User: The target is RNA polymerase sigma 70 from Gammaproteobacteria.

Target sequence: MKDELTELVPSLRKFAYSLTGNMHDADDLLQNTLERLLSKPLPEQVTLMAWAFRVCRNCWIDEYRAKKVRANACDVLSHEAQSVHQLNMDEAVTQAITLKQVSSAMDELPYEQRETLSLVAVQGMSYADASEVLQVPAGTIMSRLARARVKISNLLNGPKEVLS

Starting binder: WPDEDASPEDRENHLFLRAIFYARHLFANGSDAIRAAAQALLQEFLANPDGQEEILARIERLEQ

Predicted complex (target, then binder):
């Protein structure tokens, strides 16, 4: 089991990075995930792959909710300093796509869309495997990916509708 | 990658989301030269729906 888990670490690290968006949070998430996986025996009804990714996703949801609470408290101060989003649309029209735009677009995804993107588009899981990890129907996987694409596209290309 | 039976829409969604992920990675972690290359490739990717698989491969190679 420990050797099989070691073979998954590169994939789990990539998954953690795709969820968190930065290397420091990804390393913390991966460490928490491995600690949980090593503290309990593998359930008999679940493959190691599905269980490992599910544990990682659950750790991330816990951290995501904790960070969202802290971000809301910080948002009071940040919101006061940066309340005009209309200028960001003008910048998107006149400037090349930037790290800020791409990161913001990915960060604005609902967590369900973020985790689904990470499993399917980044990890390359089939819809069936992702459906097993997240315990949702395959149709939900497909609709989440479609909505993630639309949301990111609109956030990167929002001014295109204005061009008319 | 999508199954053989995946619709053209499913394929397009996969290519798009994968390109966005790798571009963000390169923007955040790349040198100035890599960031500029990734930016140009992402713009080319978005502008050329028919060439997206090839352009995505070029984006992914920058990671190396």
């Amino acid at each position: 089991m420990k050797d099989e888990l070691t073979e998954l670490v590169p994939s789990l690290r990539k998954f953690a990075y795709s969820l968190t968006g930065n290397m420091h949070d990804a390393d913390d998430l991966l460490q928490n995930t491995l600690e949980r996986l090593l503290s309990k025996p593998l359930p008999e009804q679940v493959t190691l792959m599905a269980w490992a990714f599910r544990v990682c996703r659950n750790c991330w949801i816990d951290e995501y909710r904790a960070k969202k609470v802290r971000a809301n408290a910080c948002d009071v101060l940040s919101h006061e300093a940066q309340s005009v989003h209309q200028l960001n649309m003008d910048e998107a029209v006149t400037q090349a796509i930037t790290l800020k735009q791409v990161s913001s677009a990915m960060d604005e995804l609902p967590y369900e869309q973020r985790e689904t993107l990470s499993l399917v588009a980044v990890q390359g899981m089939s819809y069936a495997d992702a459906s097993e990890v997240l315990q949702v129907p395959a149709g939900t996987i497909m609709s989440r990916l479609a909505r993630a694409r639309v949301k990111i596209s609109n956030l990167l290309n929002g001014p295109k509708e204005v061009l008319s | 990658w999508p199954d053989e039976d995946a619709s053209p829409e499913d394929r397009e969604n996969h290519l798009f989301l994968r390109a966005i992920f790798y571009a963000r990675h390169l923007f955040a972690n790349g040198s100035d030269a890599i960031r500029a290359a990734a930016q140009a490739l992402l713009q080319e990717f978005l502008a050329n729906p028919d060439g997206q698989e090839e352009i995505l491969a070029r984006i992914e190679r920058l990671e190396q």

All structures and binding effects here are computed predictions, not experimental measurements.

What does D10N/A28S do in the first trial?

Expert: It is predicted to be harmless, with no real gain. The binder's Asn10 rests against the target's Tyr127 as Asp10 did, and Ser28 only grazes the target's Tyr17. The starting binder remains the working design.

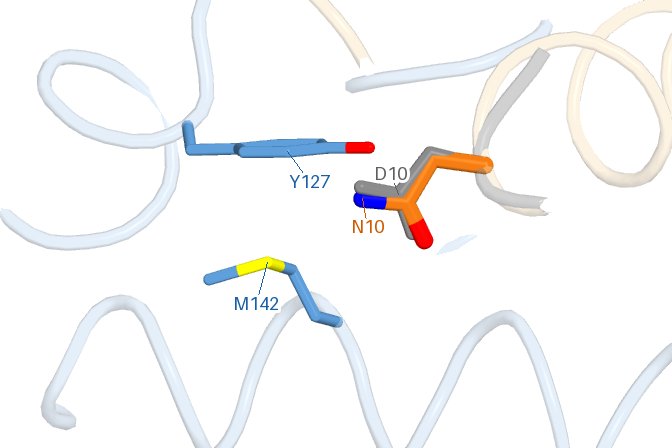
D10N near the target's Tyr127 and Met142, with the old side chain gray, the new one orange and target residues blue. These views use one predicted model apiece and draw its polar contacts as dashes; the discussion ignores those that don't recur across predictions.

User: What about F16D/F21Q?

Expert: Predicted affinity falls sharply, and no reliable binding arrangement emerges. In the binder's first helix, Phe16 lay against the target's Arg149, Ile152 and Ser153, and Phe21 against its Tyr17, Ser18 and Val122. Replacing both rings with polar groups probably removes too much nonpolar surface.

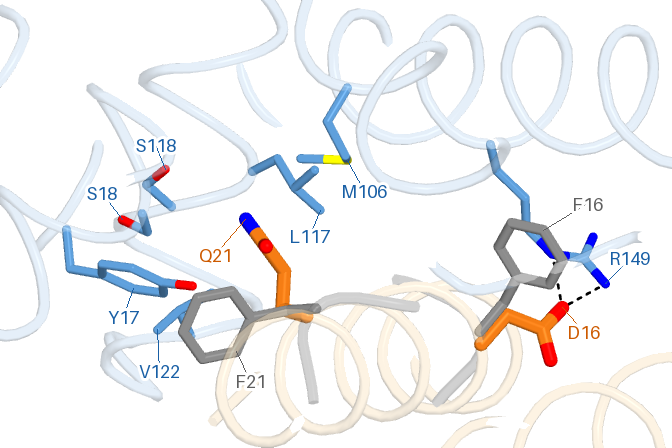
F16D/F21Q with the target's Tyr17, Ser18, Val122 and Arg149.

User: And F21N/R24K?

Expert: The calculation disfavors it. The binder's Lys24 gains a salt bridge to the target's Asp107 and a hydrogen bond to Ser103, but Asn21 lacks the ring's contacts with the target's Tyr17 and Ser18. That loss may outweigh the new bonds.

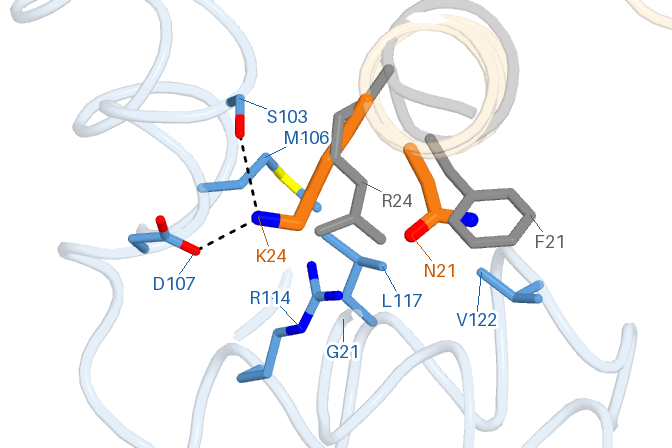
F21N/R24K with the target's Ser103, Met106, Asp107 and Val122.

User: How does F16W/I20V fare?

Expert: It is predicted to be very damaging. The binder's Trp16 keeps the target's Arg149 but trades Ile152 and Ser153 for Leu156. The shorter Val20 touches the target's Val102 instead of Met106 and Ile152. Both leave Ile152, suggesting that fit matters as well as hydrophobicity.

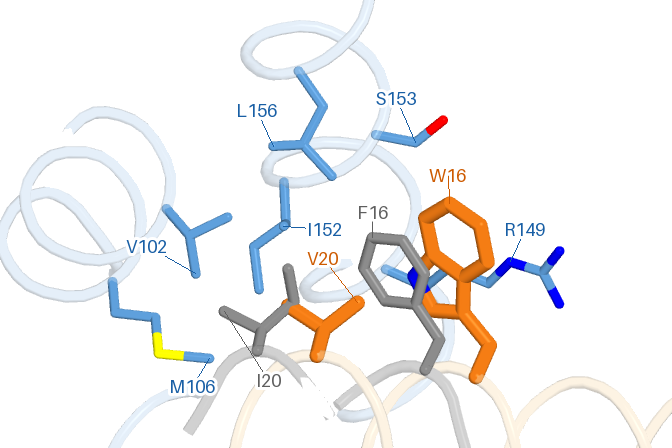
F16W/I20V with the target's Val102, Met106, Arg149, Ile152 and Leu156.

User: What happens with W1S/F21W?

Expert: Predicted affinity rises, and this becomes the working design. The binder's Trp21 keeps the target's Tyr17 and Val122, adds Lys14 and Leu117, and hydrogen-bonds to Ser18. Its larger ring, with an NH donor, plausibly suits this partly polar site. Binder position 1 hardly meets the target either way, though the mutations are not tested separately.

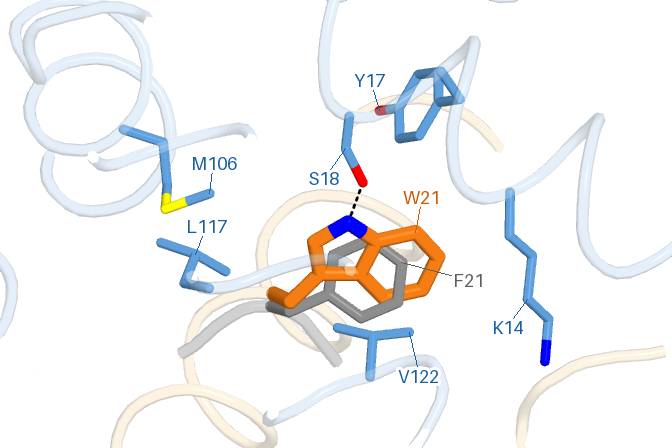
F21W with the target's Lys14, Tyr17, Ser18, Leu117 and Val122.

User: What about A6K/E12Q?

Expert: It is tolerated, with predicted affinity about level. The binder's loop residue 6 goes from brushing the target's Tyr127 to brushing Met125, and Gln12 gives up only a marginal contact with the target's Arg149. Neither mutation is kept.

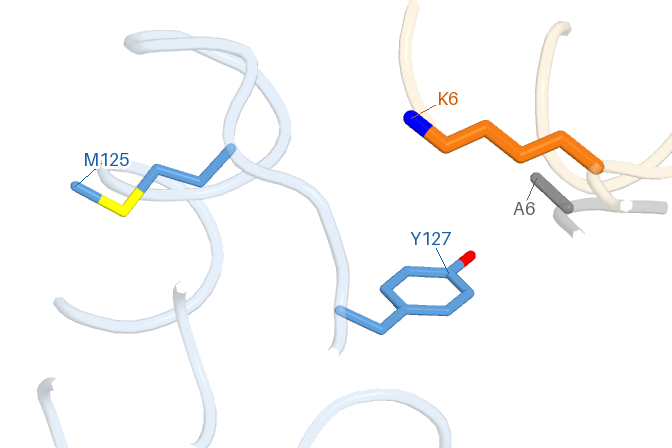
A6K near the target's Met125 and Tyr127.

User: And P2I/F16A?

Expert: The calculation strongly disfavors it. The binder's Ala16 still touches the target's Arg149 but no longer reaches Ile152. Ile2 loses only proline's faint contact with the target's Gly124, so the missing ring is the likelier cause.

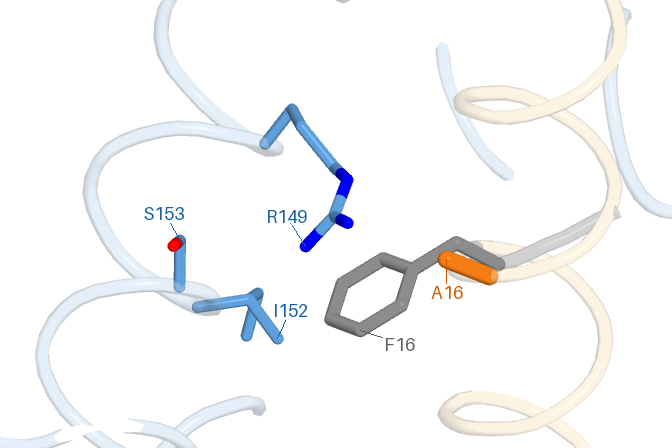
F16A with the target's Arg149, Ile152 and Ser153.

User: How does F27L/A28K do?

Expert: Predicted affinity hardly moves. The binder's Leu27 keeps the target's Leu99 but loses Lys100 and Ser103. Lys28, where alanine had little contact, reaches the target's Leu99 and hydrogen-bonds to its Gly21 backbone. These effects may cancel, and the working design stands.

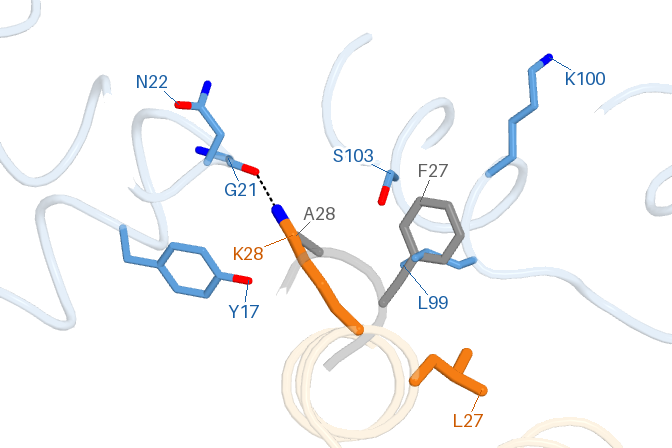
F27L/A28K with the target's Gly21, Leu99, Lys100 and Ser103.

User: What does D10E/F27Y do?

Expert: It is predicted to be helpful and joins the working design. The binder's Tyr27 covers the target's Leu99, Lys100 and Ser103 as phenylalanine did, while Glu10 loses aspartate's hydrogen bond to the target's Tyr127. The binder's Glu12 regains a salt bridge to the target's Arg149, but the contacts do not clearly explain the gain.

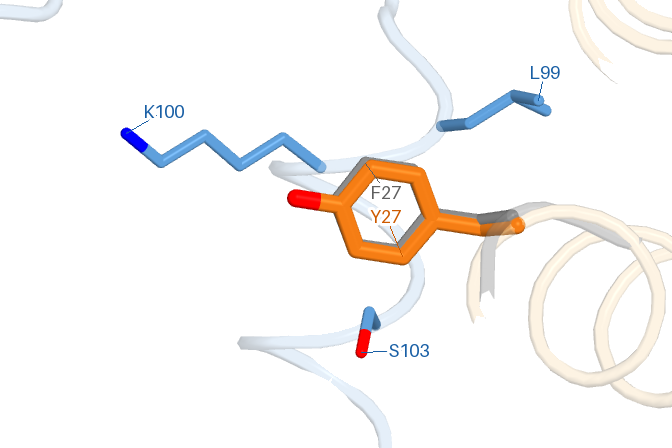
F27Y with the target's Leu99, Lys100 and Ser103.

User: What about E12W/F16V?

Expert: Predicted affinity falls steeply, and the model cannot place the binder with confidence. The mutations remove the binder's Glu12 salt bridge to the target's Arg149 and the ring that covered Arg149 and Ile152. Valine is probably a poor substitute, being short and less suited to helices.

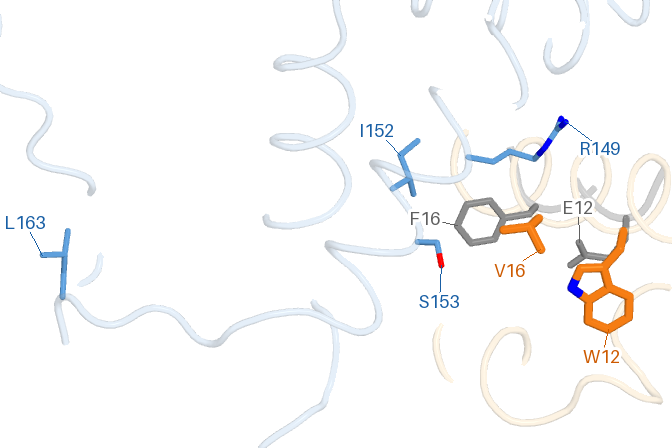
E12W/F16V with the target's Arg149, Ile152 and Ser153.

User: And A23I/E63A?

Expert: The pair is predicted to be tolerated, with no net change, and is not kept. The binder's Ile23 settles against the target's Val102, which alanine only skimmed, while Ala63 in the third helix forfeits a salt bridge to the target's Lys14. One may offset the other.

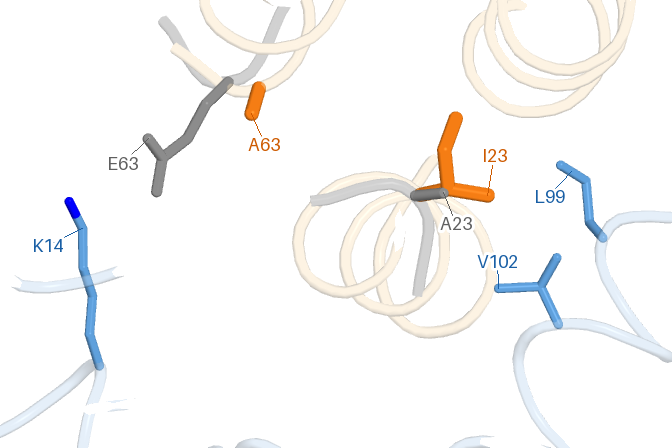
A23I/E63A with the target's Lys14, Leu99 and Val102.

User: How does N13E/I20M fare?

Expert: The calculation favors it, making it the working design. The binder's Met20 meets the target's Val102, Met106 and Ile152, as isoleucine did. Glu13 lies against the target's Leu145 and Arg149 without asparagine's hydrogen bonds to them. The binder's Leu17, Trp21 and Ala23 also gain contacts. Flexible methionine may let the helix seat better, and glutamate may complement Arg149's charge, but neither is isolated.

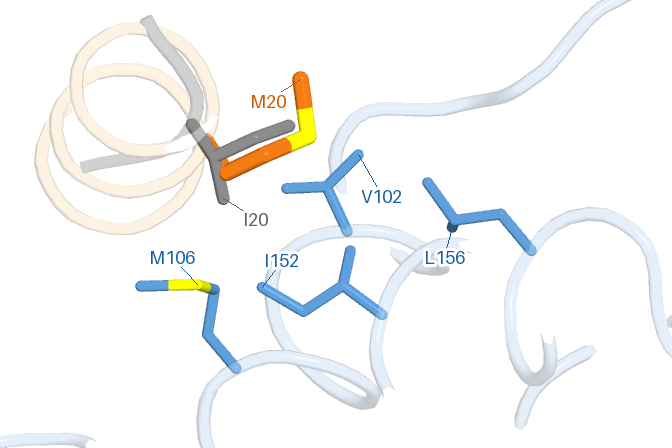
I20M with the target's Val102, Met106, Ile152 and Leu156.

User: What happens with L17Q/M20T?

Expert: It is predicted to be very harmful, leaving no dependable model of the complex. The binder's Leu17 sat among the target's Leu117, Leu145, Ala148 and Arg149, with Met20 on the neighboring nonpolar patch. Polar replacements would probably shed water there without finding hydrogen-bond partners.

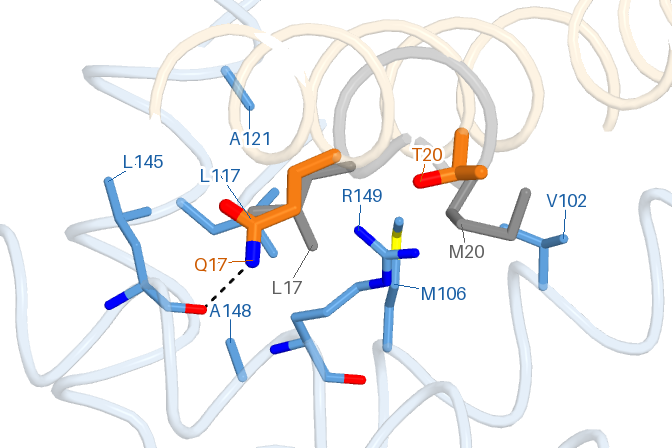
L17Q/M20T with the target's Val102, Met106, Leu117, Leu145 and Ala148.

User: What about F16P/R35Y?

Expert: Predicted affinity drops a long way. In the binder's second helix, Tyr35 touches the target's Leu99 as arginine did. Pro16, however, loses the target's Arg149 and Ile152. Proline may also distort the first helix, whose Glu13 and Leu17 both leave the target's Leu145.

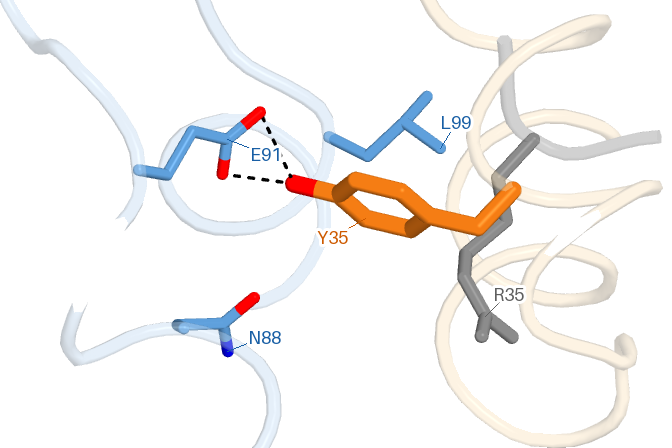
R35Y with the target's Asn88, Glu91 and Leu99.

User: And E12D/R18K?

Expert: It is predicted to be harmless but no better, so the working design stays. The binder's Lys18 still lies against the target's Ala121 and Val122 without arginine's hydrogen bonds to their backbone, suggesting those bonds are dispensable. Asp12 loses just a glancing contact with the target's Arg149.

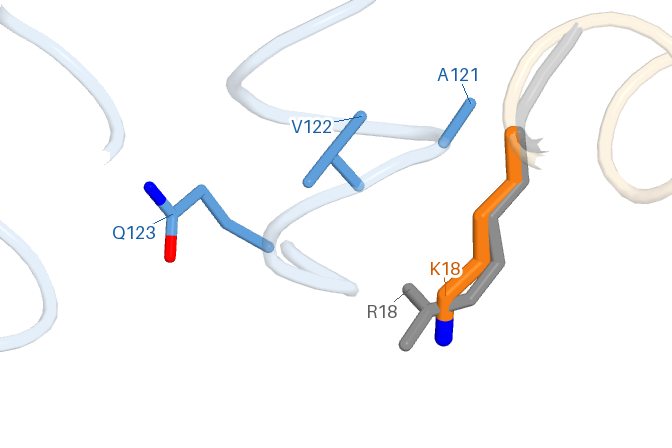
R18K with the target's Ala121, Val122 and Gln123.

User: What does E12W/W21L do?

Expert: It is disfavored by the calculation. The binder's Trp12 gains contact with the target's Arg149. Leu21 keeps the target's Met106 and Leu117 and reaches Arg114, but loses Lys14, Tyr17, Val122 and the hydrogen bond to Ser18. Leucine probably spans too little of this site, though Trp12 may share the cost.

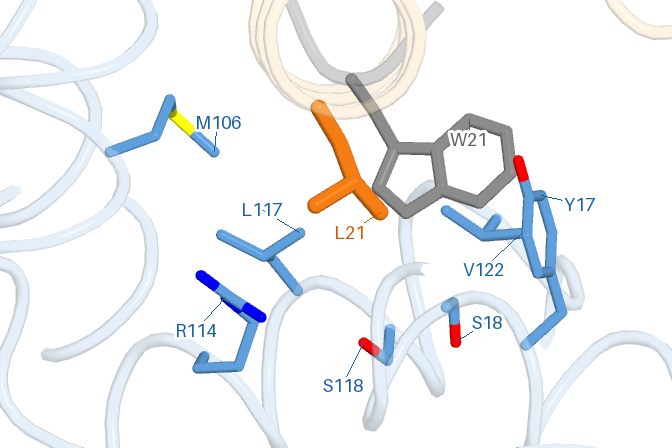
W21L with the target's Tyr17, Ser18, Met106, Leu117 and Val122.

User: Which design is best overall?

Expert: The working design, carrying W1S/D10E/N13E/I20M/F21W/F27Y. Its predicted affinity is far above that of the start, and its interface is modelled with confidence.

Final binder: SPDEDASPEEREEHLFLRAMWYARHLYANGSDAIRAAAQALLQEFLANPDGQEEILARIERLEQ

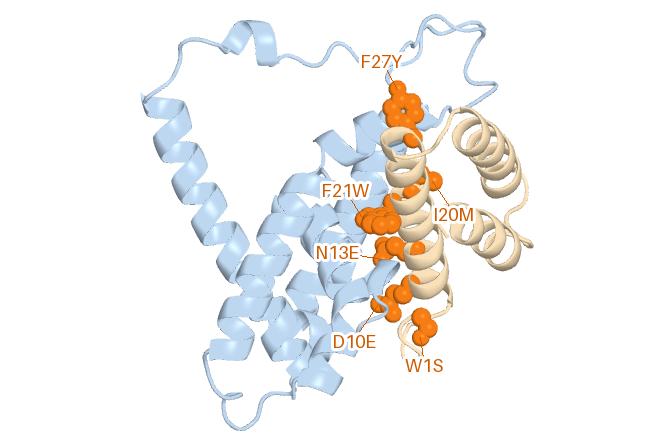
The final complex, with the target pale blue, the binder pale orange and side chains that differ from the start as orange spheres.

User: What does this target want from a binder?

Expert: The predictions favor a helix with large hydrophobic side chains at binder positions 16, 17, 20 and 21, although every mutation comes paired with another, so individual roles are inferred.

The binder's Phe16 covers the target's Arg149 and Ile152, and every trial replacing it fares much worse. Leu17 sits by the target's Leu117, Leu145 and Ala148. Position 20 suits methionine or isoleucine against the target's Val102, Met106 and Ile152. Position 21 does best with tryptophan, which spans the target's Tyr17, Leu117 and Val122 and hydrogen-bonds to Ser18.

Around this core, the favored design places Glu13 by the target's Arg149, and Tyr27 and the second helix against the target's Leu99. Binder positions 6, 10, 12, 18, 23, 28 and 63 tolerate at least some change.

The predictions argue against shrinking the core side chains or making them polar, against tryptophan or proline at position 16, and against counting on an added salt bridge to replace lost nonpolar contact.